# Side-chain replacements in a minibinder against an anti-sigma factor antagonist

The binder covered a mostly helical surface of an anti-sigma factor antagonist from Actinomycetes, where exposed leucine and valine side chains lay among polar and charged ones. All structures and outcomes described here were computed predictions, and none was tested experimentally.

Target sequence: MTDTHGTARPGRLSIGLTSVDGVRVVTLRGEIDHTVRERFTEALLPRGDADARTVIDLSEVTFMDSSGVNVLVAAHHEVSDAQGWLRIAGARDPVRRLLHLVALDQVIACHPTVEEALAA

Starting binder, 68 residues: SEVMRRIEEAREGMLEELREEHAEPIESVEIELELIEDEGERYLRVTIIARIGGRPYPHVFLIRLPPQ

The two are predicted to dock like this:
């Protein structure tokens, strides 16, 4: 990475996509705010209705605001409409506290690890 | 009030985005408010629910309130 005094910087959010036994695992690293809303949304949209089973790994997400919350809400609805499920793994403070305050942890199952989210 | 202005701005922005994303008209809009206290801080949880084609589209955010 090169810091050229306010020009180029690494992206604020990295998104990894993989599959484990037919389950999409979306791994996120960095900060989630309005500037990455479209990318975050596109990563979570179901592909192929019959396989809308998704684990979101938030273990390396250091910040989230209401934009991220609402992407999660919308993704939950889309995946549920496709008769799949969405599970959150590894959320830590301050993200875990935000999910609790907005009551999203009462709607989307939250697990300490990806392994546990996959086995649920 | 400033809280009400923020809620109305969020509502209008949300509805504008939904109209751009959906061909069907918005059938209803509901706003739910809940006061939350956590670790000595006060928040208003705002949930705005628009219905389009019989489906709900929720939008949720927090407004931090001044101390009592």

The binder faced this surface with three strands. Strands 1 and 2 met the region around target R97 and L101, while strand 3 ran past target V102, N70 and V73 and linked binder R55 to target D81 through a salt bridge. Each mutant was made from, and compared with, the parent sequence, meaning the best binder up to that point.

## The strands facing target R97, L101 and N70

Y43L replaced a strand 2 tyrosine that hydrogen-bonded to target R97 and lay against L101. The variant showed reduced predicted binding. It could not be placed reliably on the target, suggesting that leucine was a poor substitute for a flat aromatic ring here.

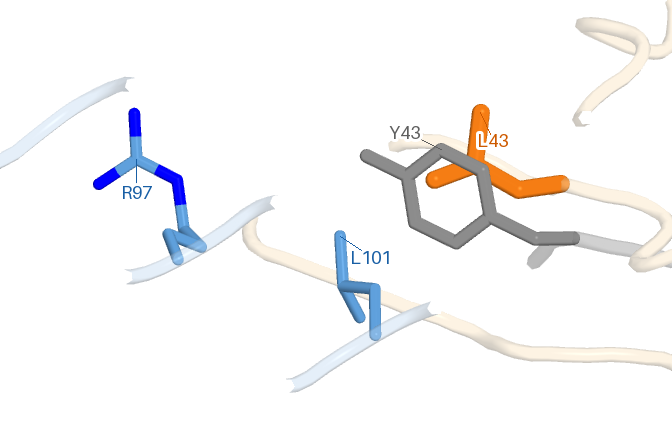
Y43L beside target R97 and L101, with the old side chain gray, the new one orange and target residues blue. Throughout, dashed lines are the polar contacts of just the one model drawn; a bond that most other predictions lack is treated as absent in the text.

F61L+L62W altered strand 3, where F61 grazed target S66 and L62 rested on target L101 and V102. Predicted affinity turned out far lower, and no dependable binding mode emerged. Tryptophan may have been too bulky for this hydrophobic patch, although F61L could also have contributed.

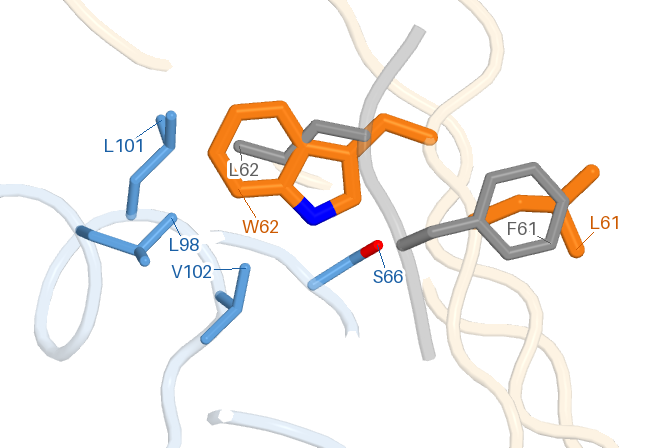
L62W and F61L with target S66, L98, L101 and V102.

E39A+V60T changed a loop glutamate that formed a salt bridge with target R97 and a strand 3 valine whose backbone hydrogen-bonded to target N70. The pair appeared to compromise modelled binding, leaving the binder's position uncertain. Threonine retains the backbone groups, so the lost charge or the added hydroxyl seemed the likelier cause.

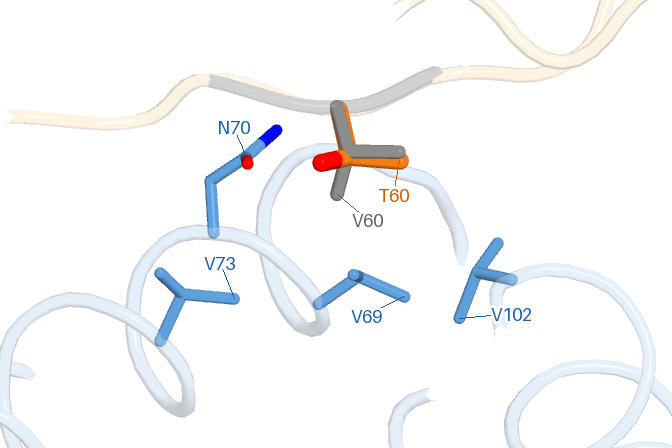
V60T overlaid on the parent's pose, with target V69, N70, V73 and V102.

D38T+E39Q neutralized neighboring acids that both paired with target R97; D38, on strand 1, also contacted target L101. This mutant showed greatly reduced predicted binding and had no well-defined pose. The positively charged arginine probably needed an acidic partner, which neither replacement supplied.

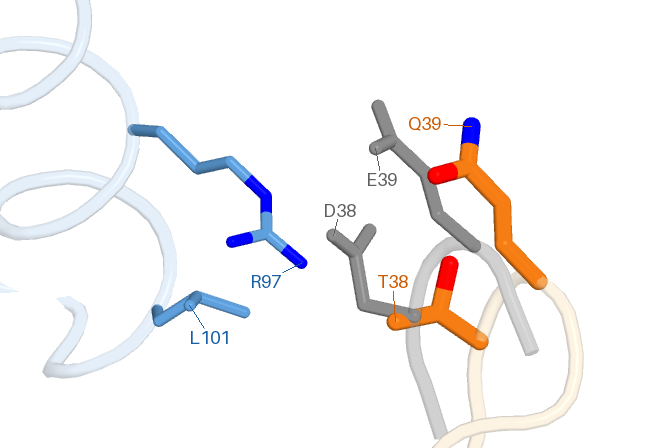
D38T and E39Q overlaid on the parent's pose, with target R97 and L101.

D38V+H59T removed the same aspartate from target R97 and L101, along with a strand 3 histidine that lay against target N70 and hydrogen-bonded to it. Computed affinity came out much lower, without a reliable complex. Loss of the charge, the ring or both could have been responsible.

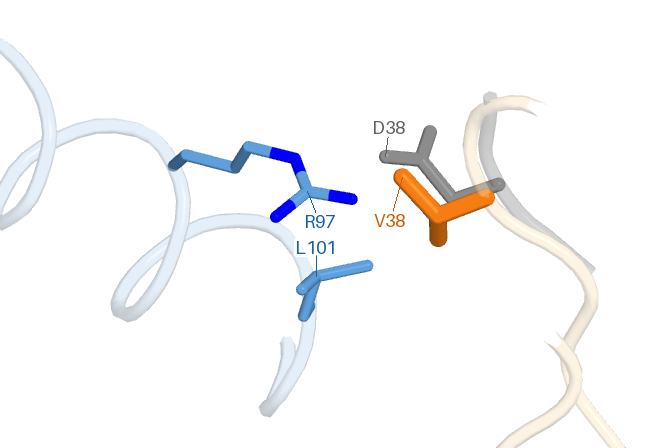
D38V overlaid on the parent's pose, with target R97 and L101.

E17Q+R45L changed a helix 1 glutamate in slight contact with target R37 and a strand 2 arginine that hydrogen-bonded to the backbone of target L101 and touched V102. The combination appeared to weaken predicted binding, and its contacts could not be assigned. Leucine's side chain cannot donate a hydrogen bond, a plausible cause that this pairing did not isolate.

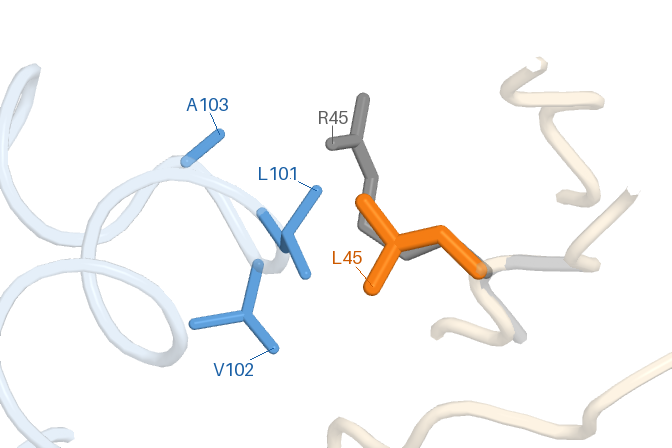
R45L overlaid on the parent's pose, with target L101, V102 and A103.

V60Q+L62M put longer side chains on strand 3, where the V60 backbone bonded to target N70 and L62 covered target L101 and V102. The mutant showed sharply reduced predicted binding, with no settled placement. Flexible side chains may have fitted this surface less well than compact, branched ones.

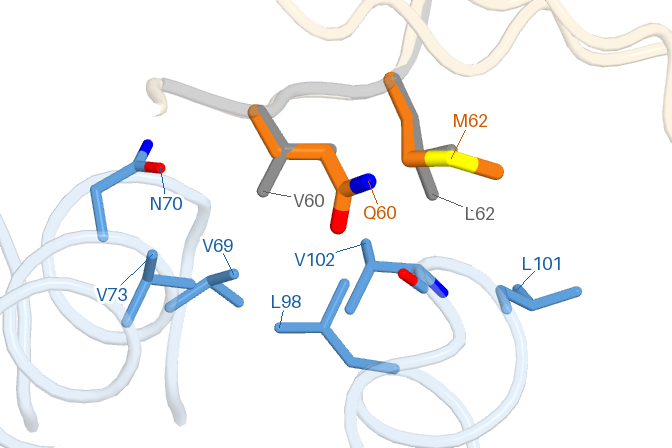
V60Q and L62M overlaid on the parent's pose, with target V69, N70, V73, L98, L101 and V102.

## The patch around target L101 and V102

A10E+Y43F changed a helix 1 alanine with no persistent target contact and removed the hydroxyl from Y43, which hydrogen-bonded to target R97 and leaned on L101. Predicted affinity turned out far higher, and the mutant became the parent sequence. F43 lay against both target residues, binder E41 gained a salt bridge to R97, and E10 made no lasting contact. Removing the hydroxyl may have let the arginine rest along the ring while reaching E41, although an indirect contribution from A10E was not excluded.

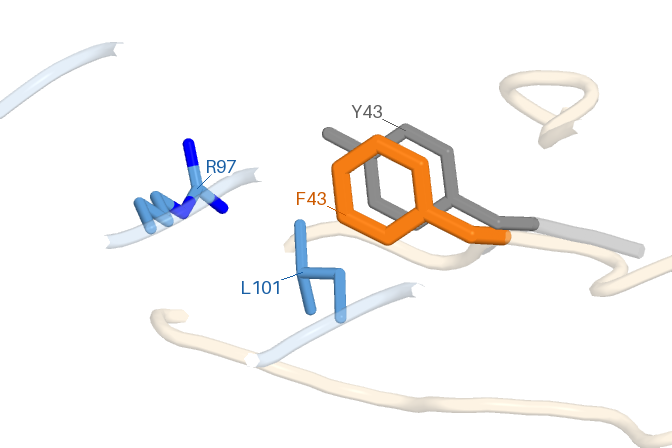
Y43F with target R97 and L101.

L62V shortened the strand 3 leucine that rested on target L101 and V102. It appeared to boost modelled binding and was carried forward. Valine touched the same residues, so the contacts did not explain the gain. Its smaller size and its preference for strands may have allowed a more comfortable fit.

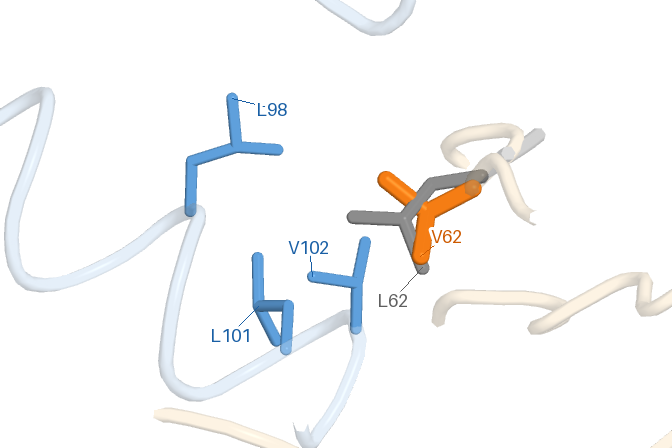
L62V with target L98, L101 and V102.

R45L, this time alone, replaced the arginine that bonded to the target L101 backbone and lay against V102. The variant showed greatly reduced predicted binding and could not be positioned with confidence. Hydrophobic contact alone was apparently insufficient here, pointing to a need for arginine's reach and hydrogen-bonding tip.

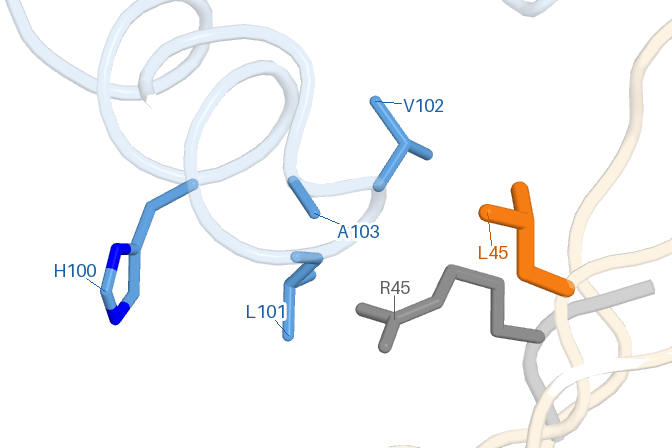
R45L with target H100, L101, V102 and A103.

R45H+F61I exchanged that arginine for histidine and replaced the phenylalanine that brushed target S66 and V102. Computed affinity was far lower, and the binding mode was unresolved. Histidine can donate a hydrogen bond but was probably too short to reach the target backbone; the part played by F61I remained unknown.

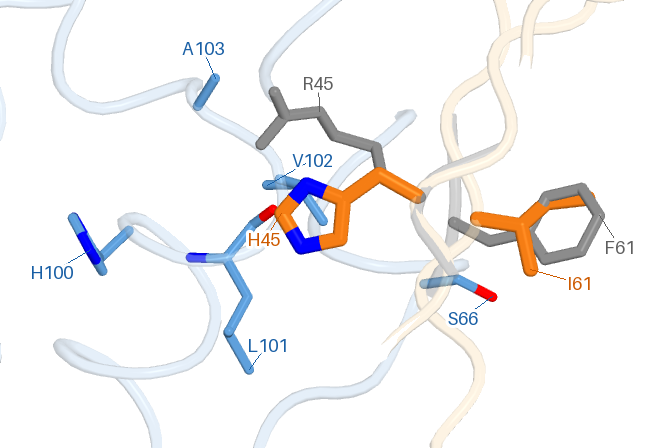
R45H and F61I overlaid on the parent's pose, with target S66 and H100 through A103.

## Polar contacts at target R37, N70 and R97

E17D+H59Y shortened the helix 1 glutamate, which by then formed a salt bridge with target R37, and replaced the histidine hydrogen-bonded to target N70. The pair appeared to strengthen predicted binding, and both replacements entered the parent sequence. D17 kept the salt bridge, while Y59 lay against N70 without the hydrogen bond. A broader ring or a less flexible acid could have accounted for the improvement.

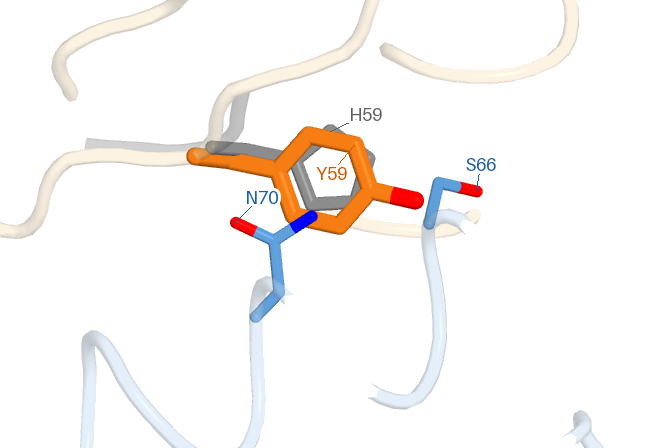
H59Y with target S66 and N70.

E41T+Y59H removed the strand 2 glutamate paired with target R97 and reverted the tyrosine lying on target N70. This mutant showed much weaker predicted binding. T41 made no sustained target contact, whereas H59 recovered its hydrogen bond to N70. That bond evidently did not compensate for the combined loss of the salt bridge and the larger ring.

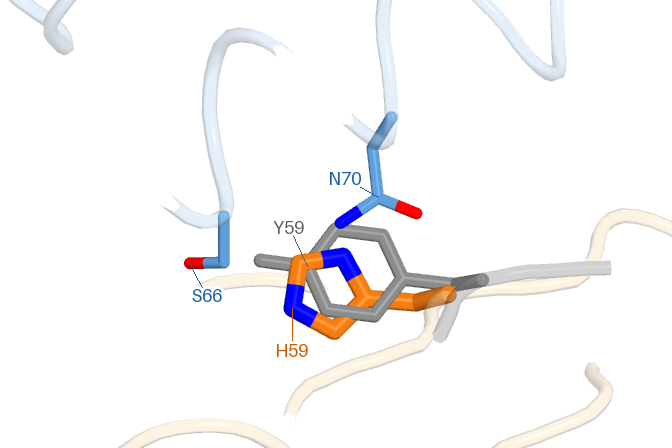
Y59H with target S66 and N70.

E41R+R45A reversed the charge facing target R97 and truncated the arginine that bonded to the target L101 backbone and contacted V102 and A103. Modelled affinity turned out far lower, with no trustworthy pose. Repulsion between binder R41 and target R97 may have compounded the loss of the backbone hydrogen bond.

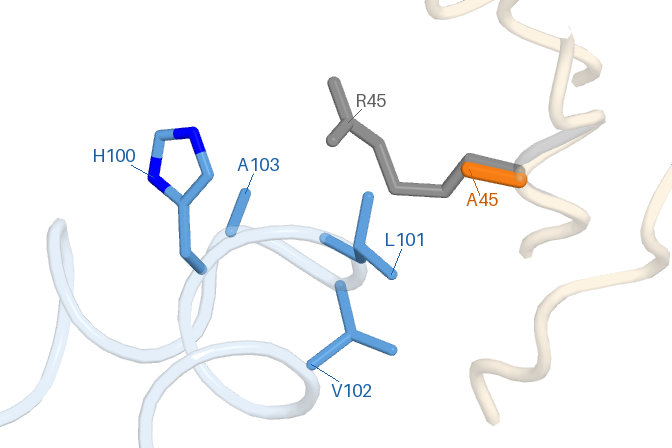
R45A overlaid on the parent's pose, with target H100, L101, V102 and A103.

## The helical surfaces at target R97, H77 and R37

F43W+P58V enlarged the ring lying on target R97 and L101 and replaced a strand 3 proline then touching target H77. In the predictions the pair appeared roughly neutral, and the parent sequence was retained. W43 kept contact with L101 only, V58 met target V73, and binder E39 formed a salt bridge with R97. These gains and losses may have offset one another.

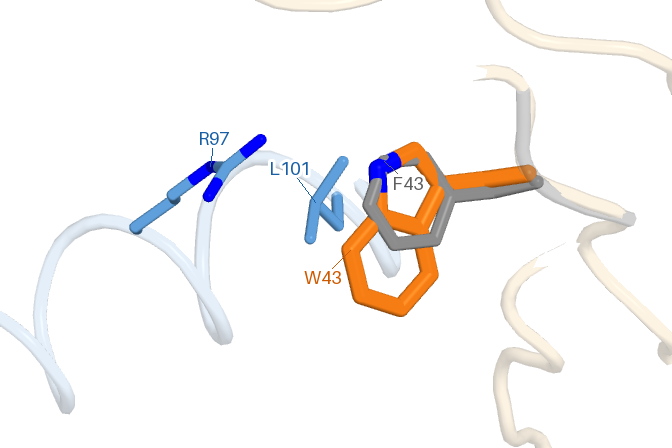
F43W with target R97 and L101.

D38Y+P58Q replaced the same proline together with D38, which held target R97 through a salt bridge and a backbone hydrogen bond and also touched L101. The variant showed reduced predicted binding. Y38 spread over target R97, H100 and L101, while Q58 only skimmed target N70 and V73. Binder I36 also reached L101, and binder Y59 hydrogen-bonded to target S66. The added contacts seemingly did not repay the loss of those made by the aspartate and proline.

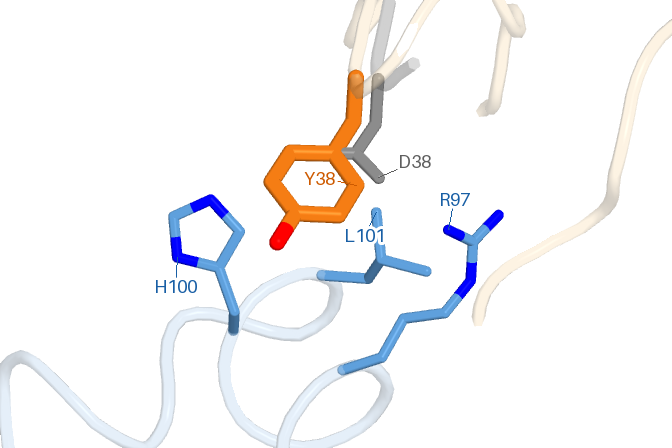
D38Y with target R97, H100 and L101.

F43Y+P58M restored the hydroxyl to the ring on target R97 and L101 and exchanged the proline beside target H77 for methionine. Predicted affinity came out lower. Y43 again hydrogen-bonded to R97 and binder E39 paired with that arginine, but M58 made only glancing contact with target N70 and V73. The result fitted a preference for phenylalanine over tyrosine, though the proline's removal may also have mattered.

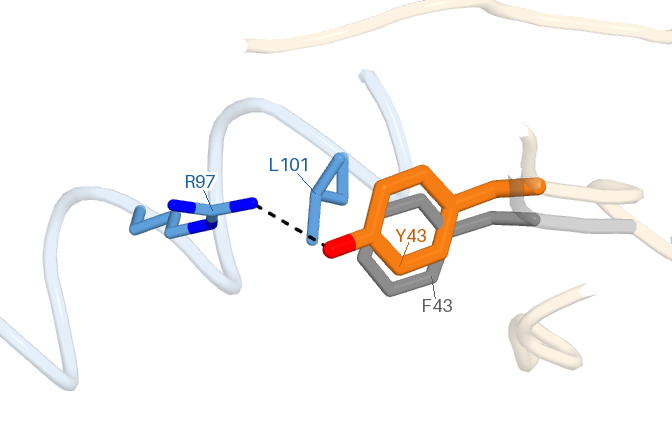
F43Y with target R97 and L101.

F43Y+V62I combined the same reversion with an enlargement of the valine resting on target L101 and V102. It appeared to compromise computed binding severely. I62 kept the valine's partners, and Y43 and binder E39 engaged target R97 as in the preceding mutant, but binder D38 lost its backbone hydrogen bond to R97. The extra bulk at these positions may have shifted the strands against the target.

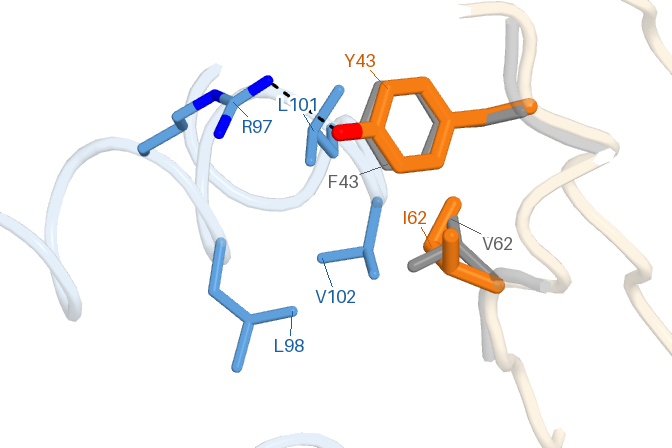
V62I and F43Y with target R97, L98, L101 and V102.

D17Y+F61P replaced the aspartate paired with target R37 and the phenylalanine in light contact with target S66 and V102. The mutant showed greatly reduced predicted binding and no reliable orientation. Tyrosine lacks the charge for a salt bridge, and proline, having no backbone amide hydrogen, may have distorted strand 3 between binder V60 and V62.

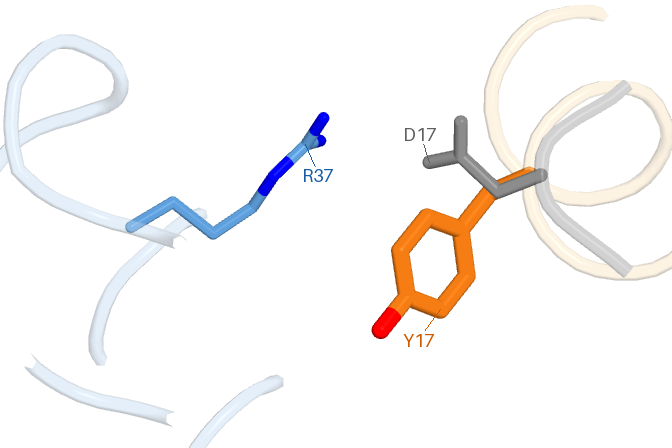
D17Y overlaid on the parent's pose, with target R37.

## The interface as a whole

The best design was the parent sequence established by E17D+H59Y. It carried A10E+E17D+Y43F+H59Y+L62V relative to the start, had a confidently modelled interface and was predicted to bind far better than the starting binder.

Final binder: SEVMRRIEEEREGMLEDLREEHAEPIESVEIELELIEDEGERFLRVTIIARIGGRPYPYVFVIRLPPQ

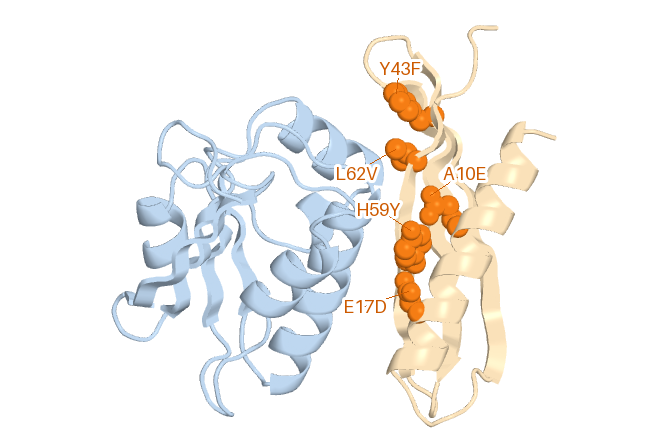
The final complex, with the target pale blue, the binder pale orange and side chains that differ from the start shown as orange spheres.

Around target R97, the predictions favored acids at binder positions 38 and 41 and a nonpolar ring at 43 that also covered target L101. Phenylalanine suited that position, tryptophan was tolerated alongside P58V, and designs with tyrosine or leucine fared less well. At target L101 and V102 they favored arginine at binder position 45, long enough to hydrogen-bond to the target backbone, and a compact valine at 62. These last preferences had the most direct support, since each was tested by a single replacement.

Elsewhere the evidence came from paired replacements or from contacts alone. The favored binder placed Y59 and the V60 backbone against target N70, P58 against target H77, and an acid at 17 opposite target R37. Binder R55, which was never varied, paired with target D81.

The predictions argued against stripping the acids around target R97, shortening binder R45, enlarging position 62, or introducing a polar side chain at 60 or proline at 61. Overall they favored closely fitting hydrophobic side chains bordered by complementary charges, and did not reward an extra hydrogen bond or a wider contact surface gained at the expense of that arrangement.